# Nanobody mutations against a Prevotellaceae NTF2 family protein

The target was a nuclear transport factor 2 (NTF2) family protein from Prevotellaceae, possibly a single domain of it.

Target sequence: MELSKEDTAQMLKLCDTAMEQLKAKDYNHVLASLYEYTDSTQEIKPLSEKTRKRYLNKFKTFPVLEYTRIYYSFQLEGCNDVKYAVTFATAEQAGTPEPAKTSYMFNPVKVDGTWKLCVKTPADQIDMTLR

Starting nanobody (VHH): QVQLQESGGGLVQPGGSLRLSCAASGTTLRYKLMGWYRQAPGKERELVASIFNPRYIDYAESVEGRFTISRDNVKNTLYLQMNSLKPEDTAMYYCRDENTDSWGQGTQVTVSS

Predicted structure:
Amino acid sequence: MELSKEDTAQMLKLCDTAMEQLKAKDYNHVLASLYEYTDSTQEIKPLSEKTRKRYLNKFKTFPVLEYTRIYYSFQLEGCNDVKYAVTFATAEQAGTPEPAKTSYMFNPVKVDGTWKLCVKTPADQIDMTLR
Amino acid sequence: QVQLQESGGGLVQPGGSLRLSCAASGTTLRYKLMGWYRQAPGKERELVASIFNPRYIDYAESVEGRFTISRDNVKNTLYLQMNSLKPEDTAMYYCRDENTDSWGQGTQVTVSS
Repeated sequence: MELSKEDTAQMLKLCDTAMEQLKAKDYNHVLASLYEYTDSTQEIKPLSEKTRKRYLNKFKTFPVLEYTRIYYSFQLEGCNDVKYAVTFATAEQAGTPEPAKTSYMFNPVKVDGTWKLCVKTPADQIDMTLR
Repeated sequence: QVQLQESGGGLVQPGGSLRLSCAASGTTLRYKLMGWYRQAPGKERELVASIFNPRYIDYAESVEGRFTISRDNVKNTLYLQMNSLKPEDTAMYYCRDENTDSWGQGTQVTVSS
């Protein structure tokens, strides 16, 4: 099954919306919209309460002050990556010569005909494909 | 060339403590987001803790209150102090430079009665 231009636009819009919500610190809204994949059951489900708490802590610890999309790779309905560079502290806040940065990755996936954003577990990893 | 070398793993009884070290060469840790990860047999690798500086530290819920991540910028070494160890903490522990995706070779921690 090939992805359409409409599918690509929808996936990018979902990811950018999530990043804007993180920048606005609207964490509950973002977390309510995220899904997780479990290898053992091969199920895609809304975040468990445990996973939601973990990501809330990560988002609060490394807030999105600014972001830039580094790349995206859209291949099939389940093989999609969108990666962002995230500035989580200014140089002044961090006490460093340059702003402090990390990365966030989302995996768009189609669930019952609708695009959703998945965070790919193994547990606690936001970004497993930095290559 | 960045190189990360873990040490300090071993066999310990439940309730015991270990301190892991990650010596870095070819880079300075001072301005980097660094992390400890672990992988138990049959499981995927998971984040244990990450640190940029004392204001920016994240712990997995399963280790919060028991483990402490820190670093010594003079020795260019990342640490993981592990207290109140449980059998479920048994894993290979890896040090990671989050910015460059550089990994150490790992050090084994085994918690067994």

The site combined a helical stretch leading to target F62, the region from F88 to K101, and the C-terminal tail. Numbering is sequential along each chain and follows no antibody scheme. All structures and outcomes here came from computation, with no assay behind them. Each variant was built on the best design so far, called the reference, and compared with it.

## 1. Positions 33, 56, 57 and 99

The binder's mutations were L to I at position 33, Y to W at 56, I to L at 57 and N to S at 99. L33 had rested on target F62, Y56 had lain against F88 and A89, I57 had grazed T61, and N99 had hydrogen-bonded to the K101 backbone.

The variant ranked worse and could not be placed reliably. Even conservative swaps alter shape and reach, but none could be blamed individually.

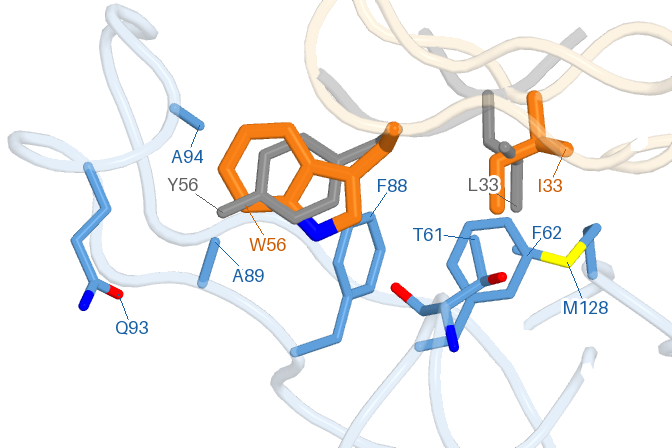
Y to W at position 56 and L to I at 33 near target F62, F88 and A89, with old side chains gray, new ones orange and target residues blue. Each close-up shows one of several predicted models, with close polar atoms joined by dashes; a bond that most other predictions lack is treated as absent in the text.

## 2. Positions 31, 33, 52 and 56

This variant combined Y to D at position 31, L to F at 33, F to D at 52 and Y to Q at 56. Binder Y31 had touched target T96 and P97, and F52 had nestled among F88, A94, T96 and A100. L33 and Y56 had covered F62 and F88, respectively.

The prediction was a large loss, with no dependable pose. Replacing three aromatic rings with polar or charged groups probably removed much of the hydrophobic contact.

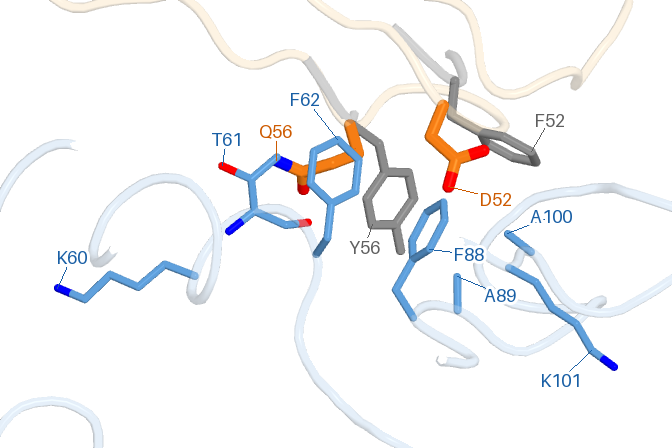
Y to Q at position 56 and F to D at 52, overlaid on the reference pose near target F62, F88, A89 and A100.

## 3. Positions 33 and 56

The binder took L to R at position 33 and Y to N at 56, where the old side chains had met target F62 and the F88/A89 pair.

It came out far behind in the prediction, and its placement was uncertain. Both new residues were much more polar, a likely mismatch for these nonpolar partners.

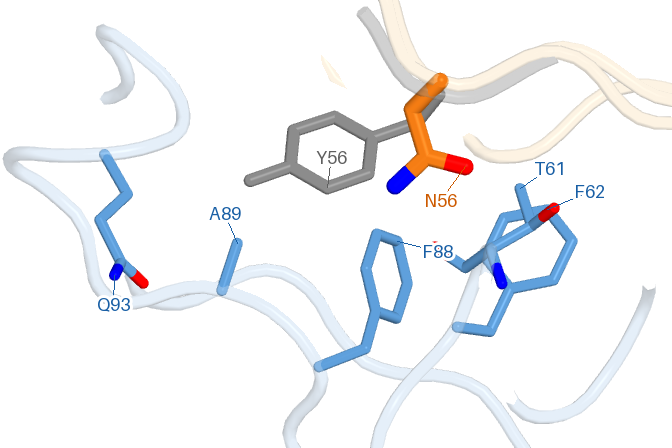
Y to N at position 56, superimposed on the reference pose beside target F62, F88 and A89.

## 4. Positions 33 and 53

L to F at position 33 was paired with N to S at 53. Binder L33 had contacted target F62, while N53 had formed a hydrogen bond to the A94 backbone.

The pair was computed to be unfavorable and gave no trustworthy pose. The ring may have been too bulky, or the serine too short for the bond.

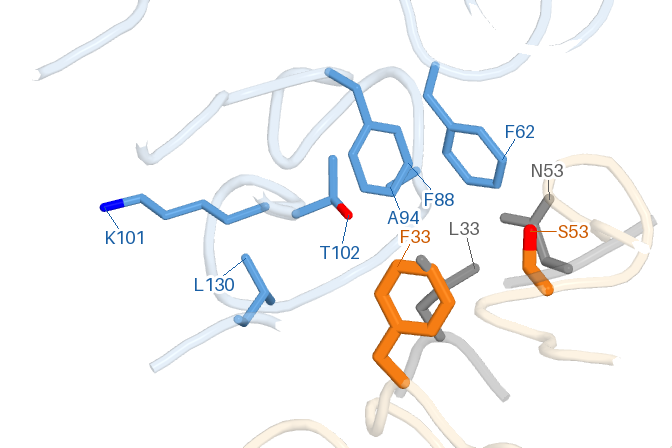
L to F at position 33 and N to S at 53, with target F62, F88 and A94.

## 5. Position 101

The single mutation was D to G at position 101, in the binder's CDR3. The aspartate had only brushed target R131.

The ranking was essentially unchanged, and the starting design remained the reference. Glycine made no lasting contact, suggesting that the acid had contributed little despite the nearby positive charge.

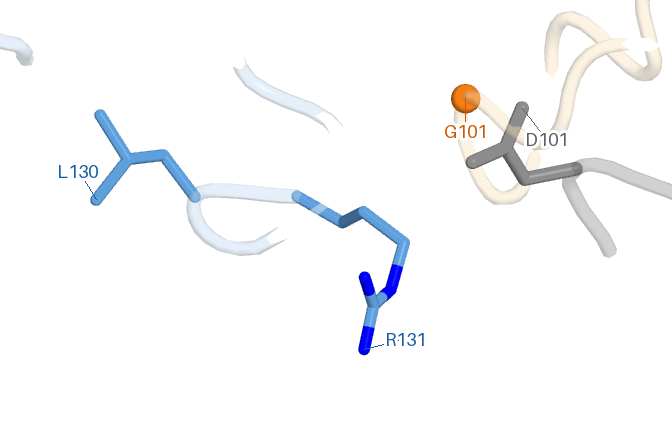
D to G at position 101, beside target L130 and R131.

## 6. Position 52

F to W at position 52 enlarged the CDR2 ring that had sat among target F88, A94, T96 and A100.

The modelled interface deteriorated sharply, leaving no reliable pose. Because this mutation stood alone, it showed that aromatic character was not enough here. The pocket probably matched phenylalanine too closely to accept an indole.

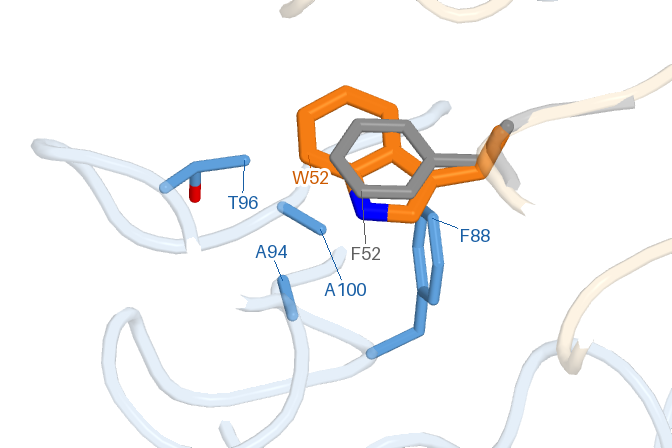
F to W at position 52, among target F88, A94, T96 and A100.

## 7. Positions 52, 56, 58 and 101

The mutations were F to G at position 52, Y to R at 56, D to N at 58 and D to E at 101. Binder F52 and Y56 had shared target F88, D58 had lain against F62, and D101 had skimmed R131.

This variant ranked far worse, and the prediction did not settle on a pose. Losing both rings around F88 was a plausible cause, though it was not tested separately.

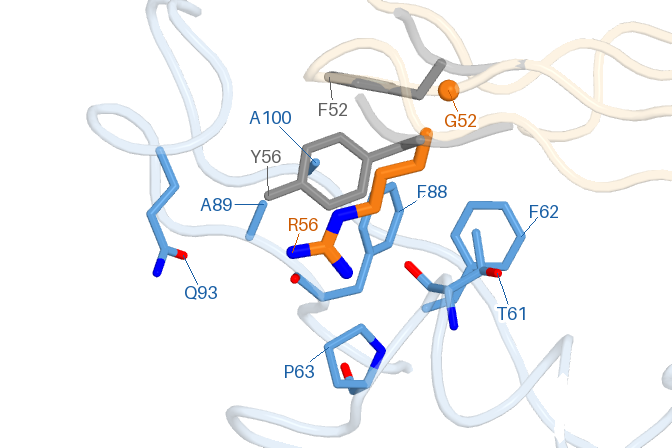
Y to R at position 56 and F to G at 52, placed on the reference pose near target F88, A89 and A100.

## 8. Positions 52, 56, 57 and 96

Here the binder carried F to I at position 52, Y to W at 56, I to D at 57 and R to N at 96. The two rings had flanked target F88, whereas I57 and R96 had made only glancing contact with target T61 and D127.

A large predicted loss followed, without a credible pose. Positions 52 and 56 stayed hydrophobic, so their altered shapes may have mattered, as may the two charge changes.

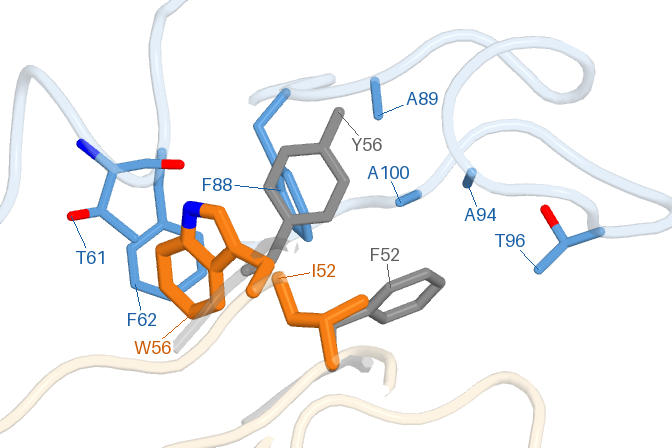
Y to W at position 56 and F to I at 52, overlaid on the reference pose by target F88, A89, A94 and T96.

## 9. Position 33

L to Q at position 33 put an amide where the binder's CDR1 leucine had leaned on target F62.

The mutation was computed to be unfavorable, and the pose became uncertain. Glutamine is close to leucine in size, so polarity next to the target's ring was a likely problem.

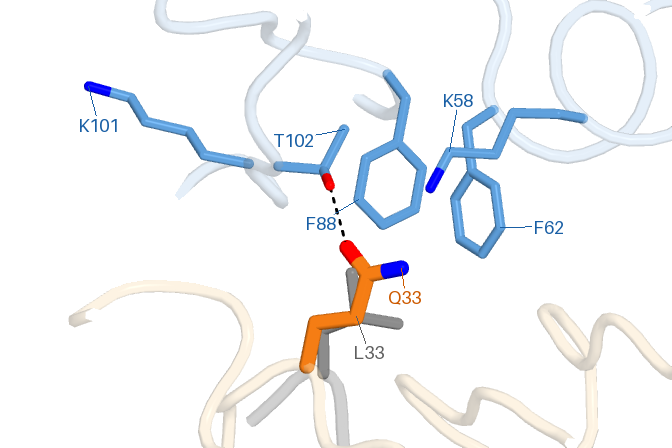
L to Q at position 33, near target F62 and F88.

## 10. Positions 28 and 58

T to I at position 28 accompanied D to Y at 58. Binder T28 had lacked a consistent target contact, and D58 had sat against target F62.

The modelled interface improved, and this variant became the reference. I28 stayed clear of the target, while Y58 spread across N57, K58 and F62. The tyrosine was the likelier contributor, since a ring can cover both a phenylalanine and the aliphatic part of a lysine, although the two mutations were not separated.

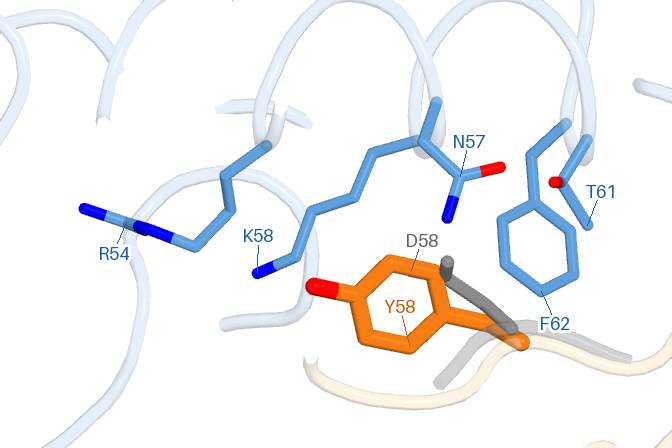
D to Y at position 58, against target N57, K58 and F62.

## 11. Positions 28, 29, 31 and 101

The binder received I to N at position 28, L to I at 29, Y to V at 31 and D to G at 101. Of the old residues, only Y31 had held steady contacts in the reference, with target T96 and P97.

The result was a predicted gain, and all four mutations were carried forward. N28 and I29 stayed off the target, V31 kept only T96, and G101 grazed T129. In CDR3, binder E98 gained contact with target M128 and a backbone-to-backbone hydrogen bond with T129, while the backbone of binder T100 bonded to R131. Glycine's flexibility may have helped the loop settle along the tail, but that mutation had been neutral alone in variant 5, so the credit remained shared.

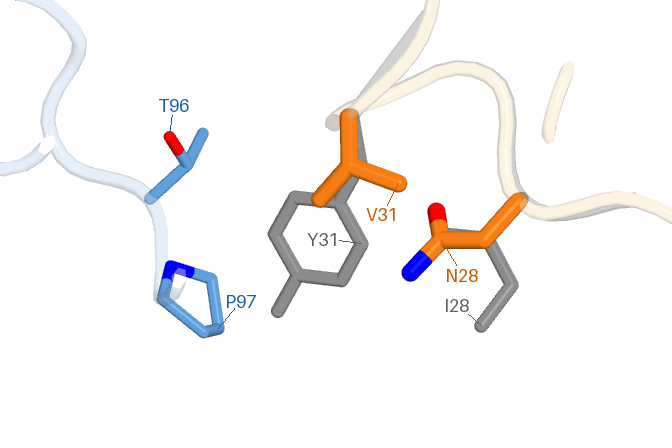
Y to V at position 31 and I to N at 28, with target T96 and P97.

## 12. Position 50

S to Y at position 50 replaced a small binder residue that had been just within reach of target F62 and M128.

The variant came out behind in the prediction. Y50 pressed against both residues, but binder E98 lost its contact with M128. The ring may have displaced an existing interaction by crowding the space around the methionine.

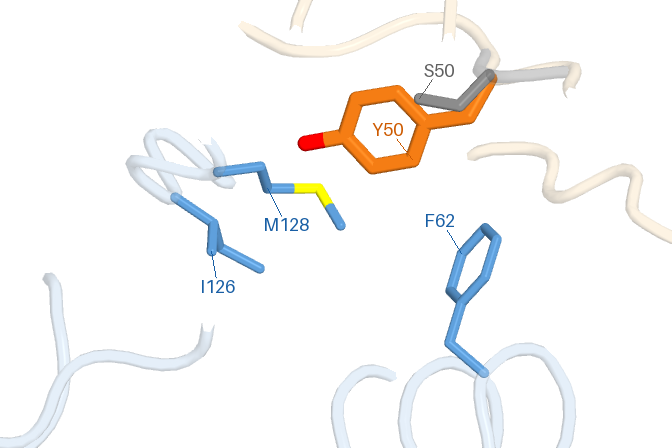
S to Y at position 50, beside target F62, I126 and M128.

## 13. Positions 33, 52, 53 and 56

This set comprised L to V at position 33, F to I at 52, N to G at 53 and Y to T at 56. Binder L33 had bridged target F62 and M128, F52 and Y56 had bordered F88, and N53 had bonded to the A94 backbone.

It ranked far worse and had no well-defined pose. Every side chain became smaller, which probably left gaps in the interface.

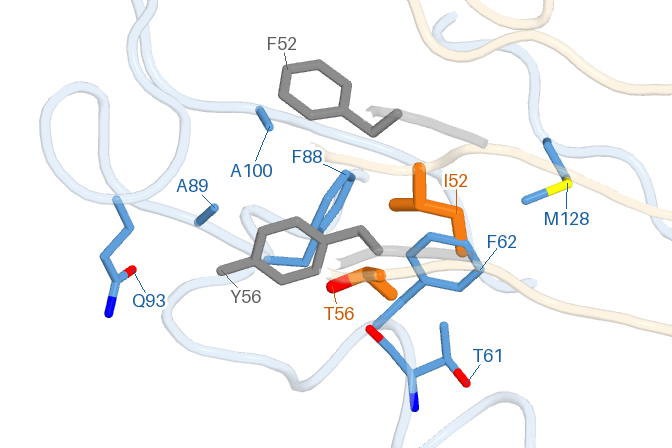
F to I at position 52 and Y to T at 56, superimposed on the reference pose near target F88, A89 and A100.

## 14. Positions 30 and 58

R to Y at position 30 came with Y to T at 58. Binder R30 had donated a hydrogen bond to the target's G95 backbone, and Y58 had covered target N57, K58 and F62.

The combination was computed to be strongly unfavorable. Y30 lay on T96 without the hydrogen bond, and T58 touched T61 and F62 but no longer N57 or K58. Either the missing bond or the reduced coverage of the helix could have been responsible.

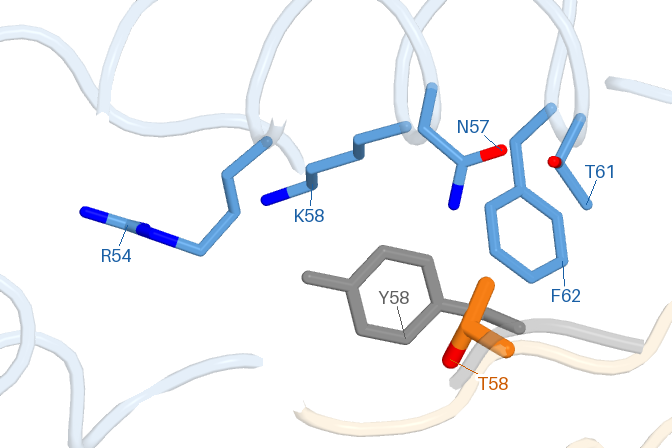
Y to T at position 58, facing target N57, K58, T61 and F62.

## 15. Position 59

Y to P at position 59 changed a binder residue whose backbone had hydrogen-bonded to target N57.

The variant ranked better and became the reference. P59 had no persistent target contact, but neighboring binder Y58 gained a hydrogen bond to the target's R54 backbone. Proline restricts backbone geometry and may have oriented that tyrosine more favorably.

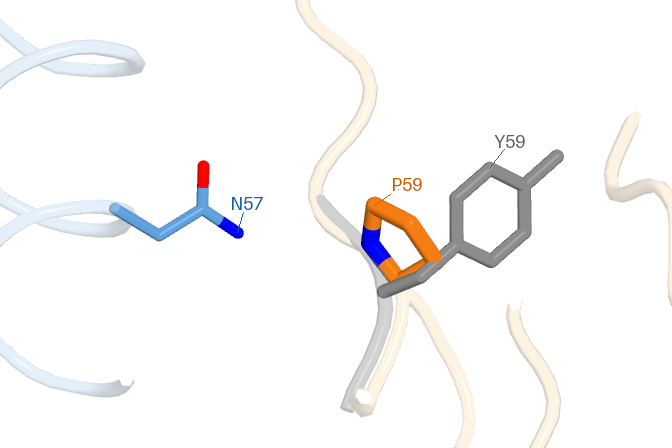
Y to P at position 59, near target N57.

## 16. Positions 33 and 58

The mutations were L to W at position 33 and Y to W at 58. Binder L33 had touched target F62 and M128. Y58 had bonded to the R54 backbone and lain against N57, K58, F62, I126 and M128.

The modelled interface deteriorated markedly, so the reference was kept. W33 additionally reached F88 and bonded to the K101 backbone, while W58 touched R54 but lost the hydrogen bond and the M128 contact. Binder Y56 picked up target F62, and binder P59 and E64 gained a backbone hydrogen bond and a salt bridge, respectively, with R54. However, binder V31 lost target T96, F52 lost A94, and N99 lost its bond to K101. The two bulky rings probably shifted the binder out of its earlier fit.

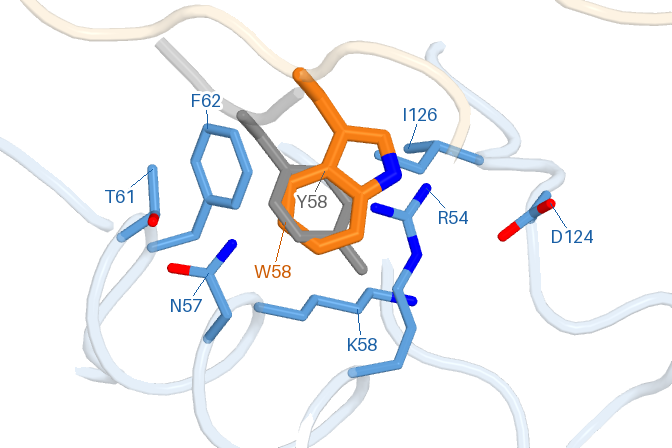
Y to W at position 58, among target R54, N57, K58, F62 and I126.

## Best design

Variant 15 was the best overall, ranking far better than the start with a confidently predicted interface. It differed from the starting binder at N28, I29, V31, Y58, P59 and G101.

Final sequence: QVQLQESGGGLVQPGGSLRLSCAASGTNIRVKLMGWYRQAPGKERELVASIFNPRYIYPAESVEGRFTISRDNVKNTLYLQMNSLKPEDTAMYYCRDENTGSWGQGTQVTVSS

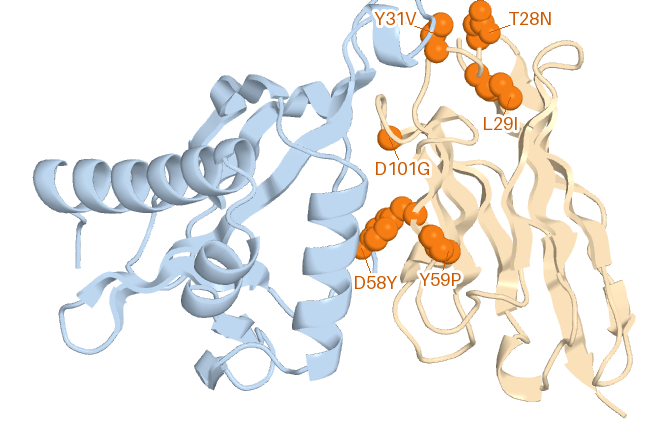
The final complex, with the target pale blue, the binder pale orange and side chains that differ from the start as orange spheres.

## What the target favored

The predictions favored closely fitted hydrophobic side chains at the center: binder F52 among target F88, A94, T96 and A100, Y56 over F88 and A89, and L33 against F62 and M128. Every variant that altered one of these lost ground, although Y56 was never mutated alone.

Along the target's helix, they favored tyrosine at binder position 58, offering a ring for packing and a hydroxyl for hydrogen bonding, with proline next to it. At the edges, binder R30 bonded to the target's G95 backbone, and a small valine at 31 sufficed against T96. Binder E98, N99 and T100 followed the target's tail from M128 to R131, largely through backbone hydrogen bonds, and N99 also bonded to the K101 backbone.

The predictions argued against polar residues at binder position 33, resizing F52, adding a ring at 50, and placing tryptophan at both 33 and 58. Added bulk was disfavored where it came at the expense of existing contacts.